# Side-chain changes in a nanobody against a DUF1508 protein

The target was a DUF1508 domain-containing protein from Flavobacteriaceae.

Target sequence: MIKYFTDKSGNHAFKLESTNGNTLLESIPYTNKNDLEQVAATLNILVTKPLLFERKTNYKGEFLFMLKDDQGKVVGNSILYTSEAGMENGIKNLRNIVAPNTTSKP

Starting nanobody, numbered sequentially rather than by an antibody scheme: EVQLVESGGGVVQPGGSLRLSCAASGFTIRGYSLYWYRQAAGIERELIASIGSRGYTFYVDSVKGRFTISRDNSENTMYLQMNSLRAEDTGLYYCTADRLPGSGRYSGYETYWGQGTLVTVSS

All structures were modeled, and the effects on binding are estimates that have not been tested by experiment.

## The CDR2 and CDR3 loops

The first variant changed Phe58 to Leu in the binder's CDR2 and was predicted to bind far more avidly than the starting design. Phenylalanine had rested against Leu51 and Leu52 in a helical part of the target. Leucine kept only the Leu51 contact, but the binder's Tyr56 gained a hydrogen bond to target Lys68. The smaller hydrophobic side chain may have let the loop settle into a better position. This variant became the current lead.

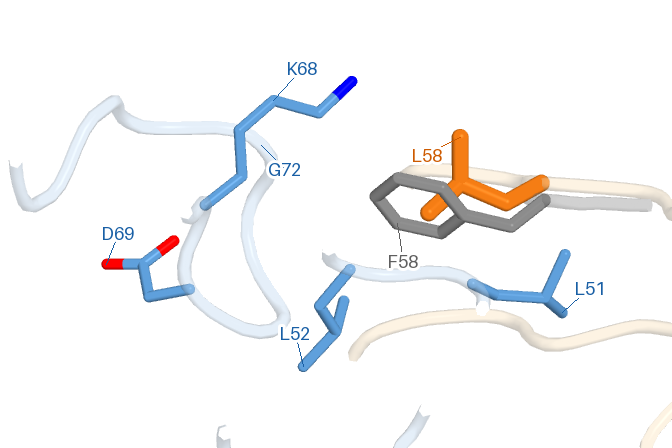
Phe58 to Leu, with the old side chain in gray, the new one in orange, and target residues including Leu51, Leu52 and Lys68 in blue. Only one of the repeated predictions is pictured each time, with dashes for its possible hydrogen bonds; some don't hold up in repeat predictions, and the text doesn't count them.

When Arg105 in CDR3 was changed to Gly, the predicted hold on the target weakened. Neither residue touched the target consistently, so the contacts did not explain the loss. Glycine may have made the loop more flexible and costlier to order.

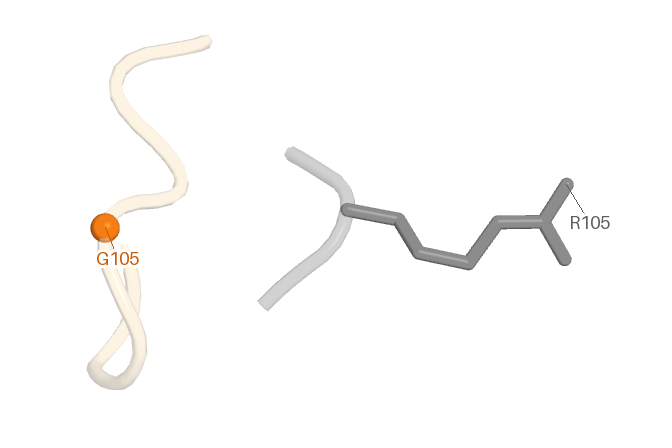
Arg105 to Gly, with the old binder laid onto the new pose and no target residue near enough to draw.

The Tyr56 to His variant, in CDR2, was modeled to bind worse than the current lead. Histidine still lay against target Gln71 and Gly72, and the binder's Pro101 picked up a contact with target Ile45, but the hydrogen bond to target Lys68 disappeared. The shorter side chain probably supplied a flat ring without the reach of the tyrosine hydroxyl.

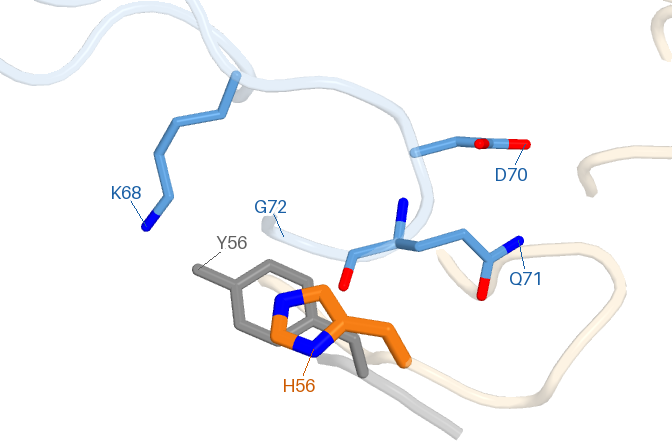
Tyr56 to His, with target Lys68, Asp70, Gln71 and Gly72.

Changing Ser53 to Asp, also in CDR2, had a negative effect on computed binding. Both residues formed a hydrogen bond to target Gln71, so no lost contact accounted for the result. One possibility was that a carboxylate was poorly tolerated beside a target loop that already carried Asp70.

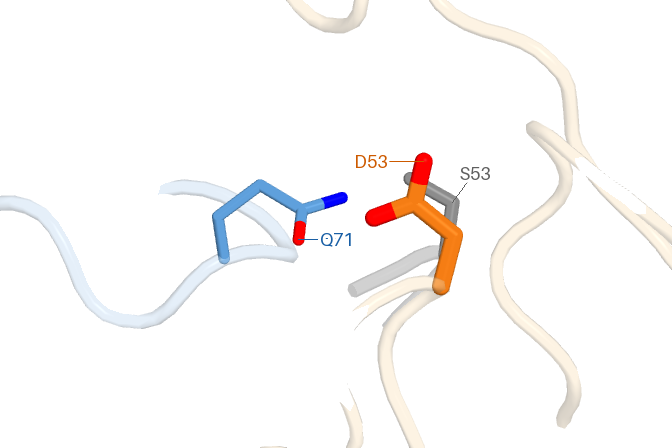
Ser53 to Asp, with target Gln71.

## CDR1 opposite target Lys49 and Asp70

For Tyr35 to Asp in CDR1, the expectation was greatly weakened binding. Tyrosine had leaned against target Lys49, whereas the aspartate variant could not be placed reliably on the target. An acid might seem a natural partner for lysine, but Lys49 already had a salt bridge to the binder's Asp98. The aromatic surface was apparently worth more than another charge.

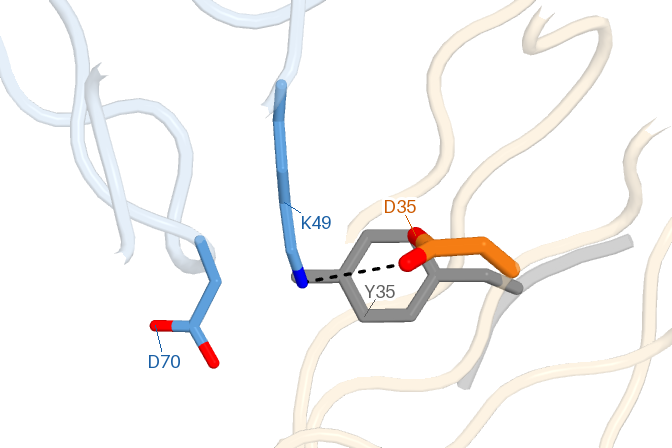
Tyr35 to Asp, with target Lys49 and Asp70.

Ser33 to Arg, in the same loop, gave what was predicted to be a far poorer binder than the current lead. Serine had sat against target Asp70 and formed a hydrogen bond with it. Although arginine can pair with aspartate, no dependable binding arrangement emerged, suggesting that the long side chain did not fit.

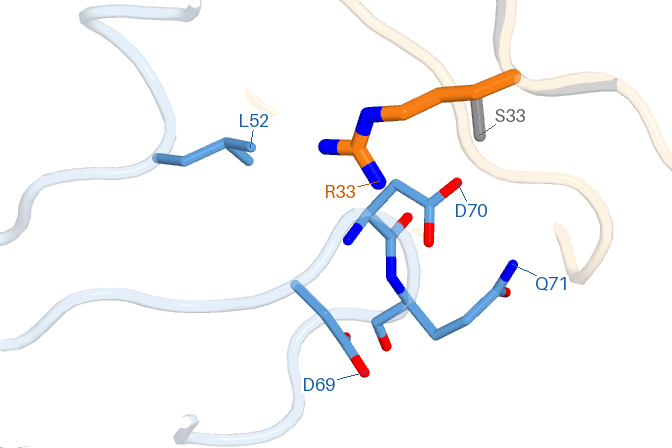
Ser33 to Arg, laid onto the earlier design's pose, with target Leu52, Asp69, Asp70 and Gln71.

The binder with Ser33 changed to Leu was expected to bind much less avidly than the current lead. Its position on the target became uncertain. Leucine lacked the hydroxyl that had bonded to target Asp70, and it probably pushed nonpolar bulk against that charged group.

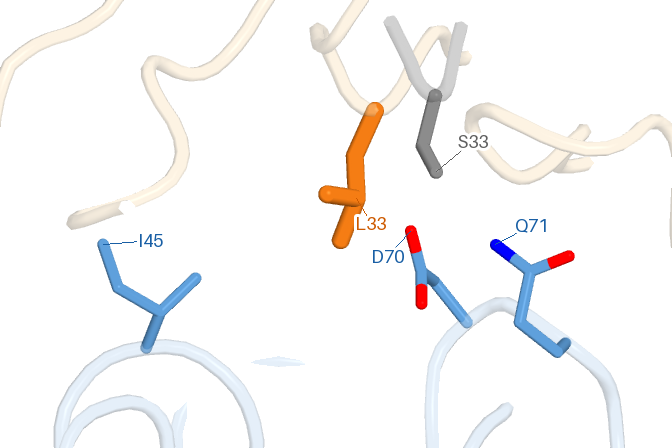
Ser33 to Leu, with target Ile45, Asp70 and Gln71.

## The surface formed by CDR2 and CDR1

When Leu58 in CDR2 was changed to Lys, modeled binding weakened. Lysine still touched target Leu51, but the hydrogen bond between binder Tyr56 and target Lys68 was lost. A positive charge near Lys68 may have disturbed that bond, and a flexible chain was probably a poorer match for the hydrophobic patch.

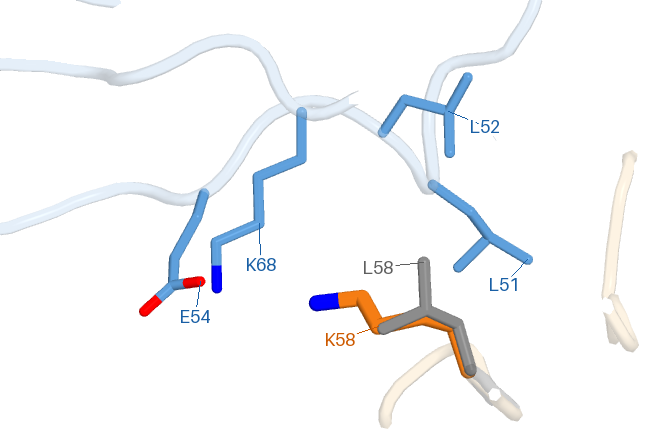
Leu58 to Lys, with target Leu51, Leu52, Glu54 and Lys68.

The Tyr56 to Leu variant was predicted to bind the target far worse. Tyrosine had linked CDR2 to target Lys68 while covering Gln71 and Gly72 in the adjoining loop, and with leucine there was no convincing model of the complex. The milder loss with histidine suggested that a flat, polar ring suited this site better than hydrophobicity alone.

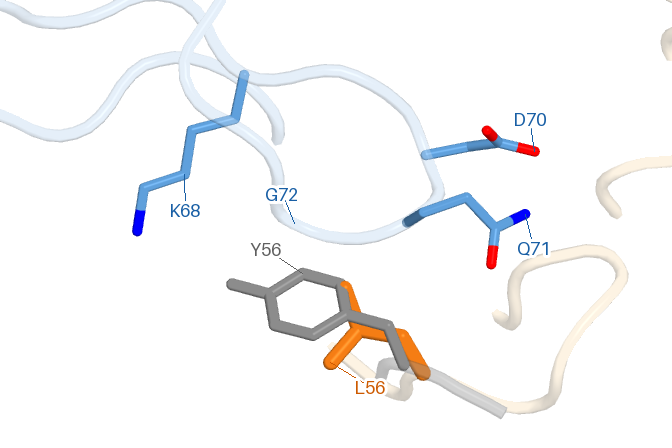
Tyr56 to Leu, with target Lys68, Asp70, Gln71 and Gly72.

The computed effect of changing Ser33 to Tyr in CDR1 was strongly negative. The close, hydrogen-bonded contact with target Asp70 gave way to a poorly defined complex. Tyrosine offered a hydroxyl too, but at the end of a large ring, which again pointed to limited room.

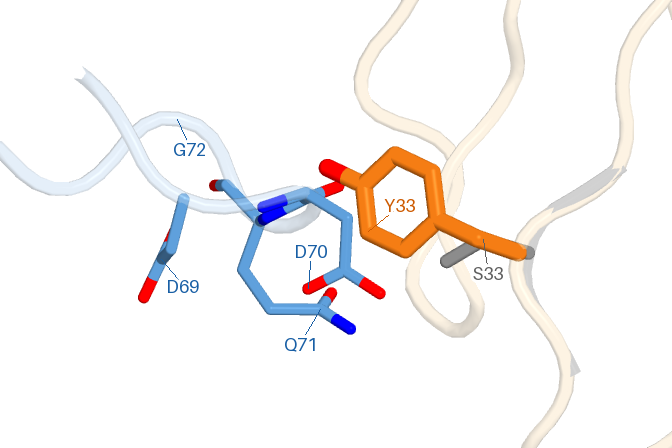
Ser33 to Tyr, laid onto the earlier design's pose, with target Asp69, Asp70, Gln71 and Gly72.

For Arg54 to Leu in CDR2, the prediction was weaker binding. Leucine stayed in contact with target Gln71, but the backbone hydrogen bond to that residue was gone. A side chain can influence how the main chain lies, and leucine may have shifted the loop enough to break the bond.

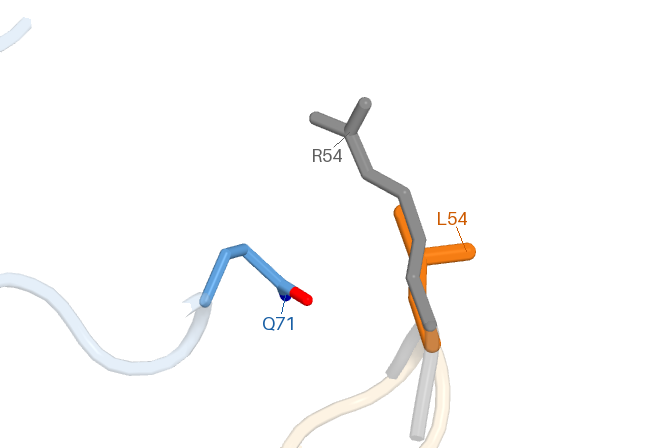
Arg54 to Leu, with target Gln71.

Tyr56 to Arg in CDR2 made for a far poorer predicted binder than the current lead. Where tyrosine had engaged target Lys68, Gln71 and Gly72, arginine gave no trustworthy structure to inspect. The change removed the ring and plausibly set a positive charge against that of Lys68.

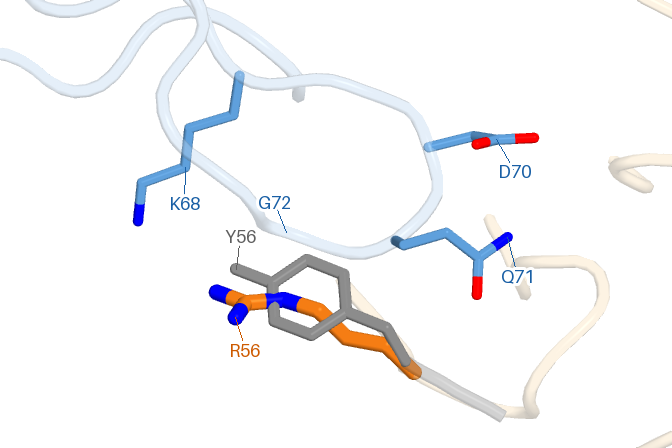
Tyr56 to Arg, with target Lys68, Asp70, Gln71 and Gly72.

With Tyr35 in CDR1 changed to Asn, the binder was expected to hold the target far less avidly. The ring that had flanked target Lys49 was gone, and the variant found no well-defined placement. Since neutral asparagine fared as poorly as aspartate, the missing aromatic side chain seemed a likelier cause than charge. The current lead still carried only Phe58 to Leu.

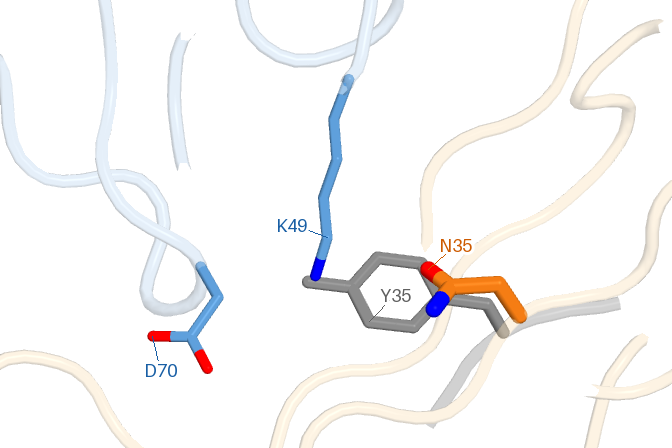
Tyr35 to Asn, with target Lys49 and Asp70.

## CDR3 and the other binding loops

When Thr111 in CDR3 was changed to Glu, predicted binding strengthened. Neither residue made a lasting contact with the target, but the interface shifted elsewhere. Binder Leu100 gained a contact with target Leu46, and binder Asp98 came close to the like charge of target Asp70. Framework Tyr37 lost its hydrogen bond to target Lys49, while binder Arg54 no longer nestled against target Gln71, though it kept the backbone bond.

These mixed shifts did not clearly explain the gain, which may have come indirectly through the seating of CDR3. The variant became the current lead, carrying both Leu58 and Glu111 forward.

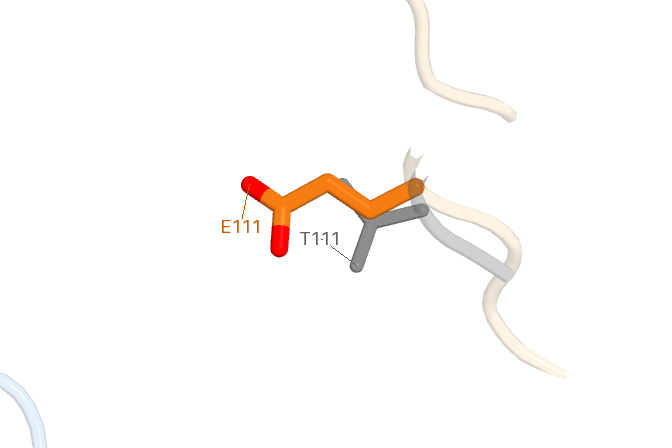
Thr111 to Glu, with no target residue near enough to draw.

The Leu58 to Lys variant, now built with Glu111 present, was modeled to bind worse than the current lead. As before, the contact with target Leu51 survived while binder Tyr56 lost its hydrogen bond to target Lys68. The repetition supported the inference that position 58 influenced how its CDR2 neighbor met the target.

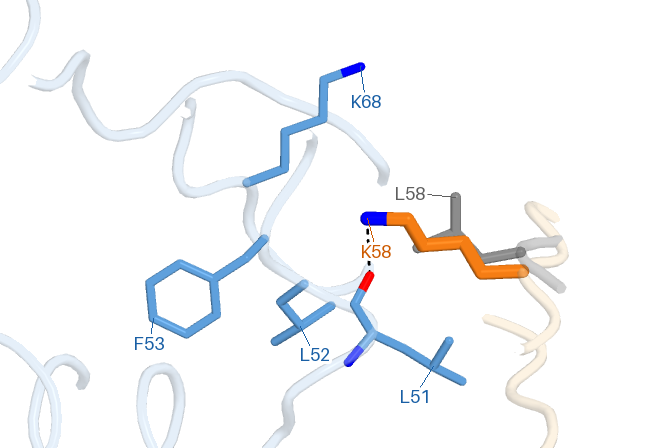
Leu58 to Lys, with target Leu51, Leu52, Phe53 and Lys68.

In the same background, changing Tyr56 to Arg had a strongly negative effect on computed binding. Arginine touched target Gly72 but gave up the Gln71 contact, and the hydrogen bond to target Lys68 was replaced by a close approach of positive charges. New contacts from binder Pro101 to target Thr42 and from binder Trp113 to target Lys105 did not compensate. Repulsion probably added to the cost of losing the ring.

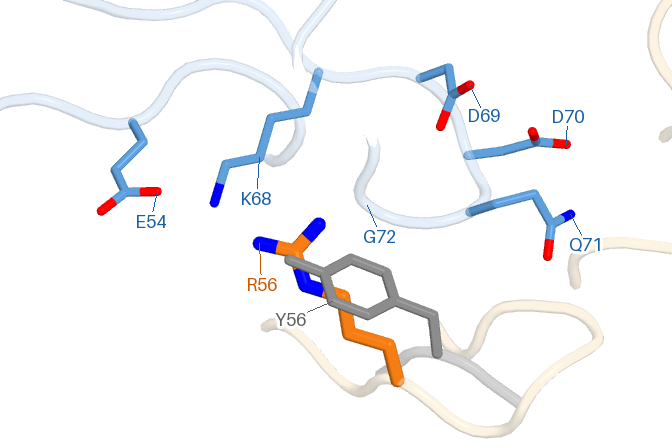
Tyr56 to Arg, with target residues including Lys68, Gln71 and Gly72.

For Gly104 to Tyr in CDR3, the estimate was that binding stayed about the same. Neither residue engaged the target steadily, so the added ring apparently found neither a partner nor an obstacle. The current lead kept its glycine.

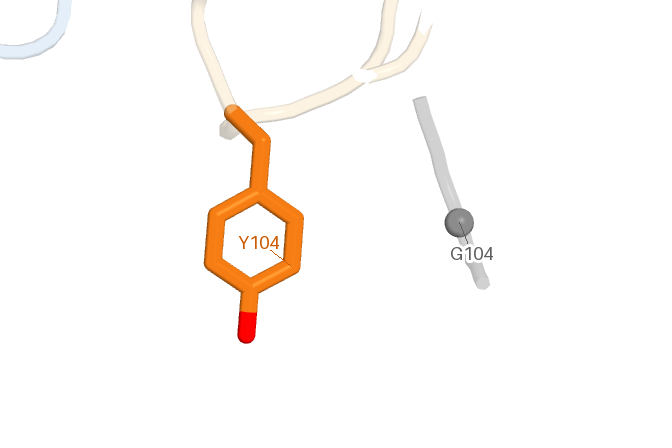
Gly104 to Tyr, with the old binder laid onto the new pose and no target residue near enough to draw.

Ser33 to His in CDR1 yielded a binder expected to be far poorer than the current lead. Serine's fit against target Asp70 was lost, and the variant's orientation could not be established. Histidine can form hydrogen bonds, but like arginine, leucine and tyrosine it is much larger than serine. Size was the simplest explanation common to all four.

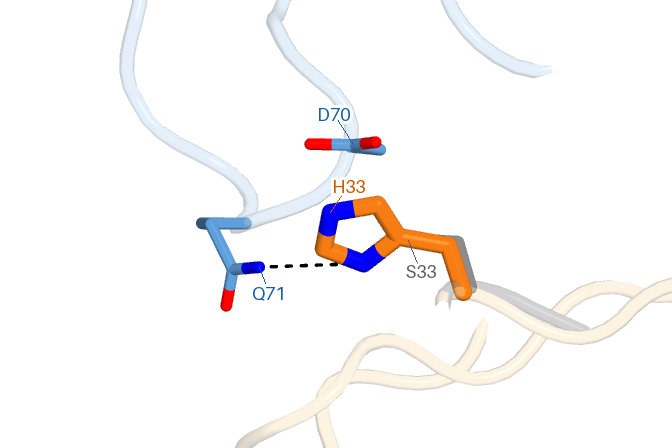
Ser33 to His, with target Asp70 and Gln71.

## The interface as a whole

The best design of the series combined Phe58 to Leu with Thr111 to Glu. It was predicted to bind far better than the starting nanobody, and its interface was modeled with moderate confidence.

Final sequence: EVQLVESGGGVVQPGGSLRLSCAASGFTIRGYSLYWYRQAAGIERELIASIGSRGYTLYVDSVKGRFTISRDNSENTMYLQMNSLRAEDTGLYYCTADRLPGSGRYSGYEEYWGQGTLVTVSS

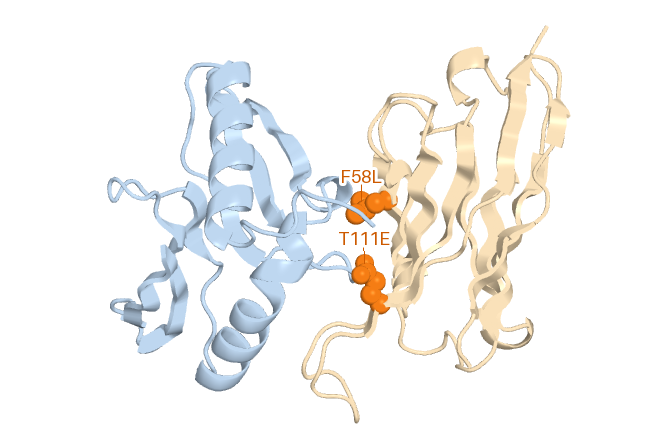
The whole final complex, with the target in pale blue, the binder in pale orange, and the side chains that differ from the start as orange spheres.

The predictions favored a close, polar fit to the target segment from Lys68 to Gly72. On the binder, this meant a small Ser33 bonded to target Asp70, Ser53 and the backbone of Arg54 bonded to target Gln71, and Tyr56 lying over the target loop while reaching Lys68. Target Lys49 was met by the aromatic ring of binder Tyr35 and the negative charge of binder Asp98.

Against the target's helices, the models favored mostly hydrophobic side chains. Leucine at binder position 58 outranked both phenylalanine and lysine, and it joined framework Leu47 and Val60 around target Leu51. In CDR3, Leu100 covered target Thr42, Ile45 and Leu46, and binder Tyr109 also met Ile45, although neither position was varied. Outside the direct contacts, glutamate was preferred to threonine at binder position 111, and arginine to glycine at 105.

The changes the predictions most disfavored were bulk at position 33, a short polar residue in place of Tyr35, and a nonaromatic residue in place of Tyr56. They also argued against histidine at 56, aspartate at 53, leucine at 54, and a positive charge at 56 or 58, near the target's Lys68.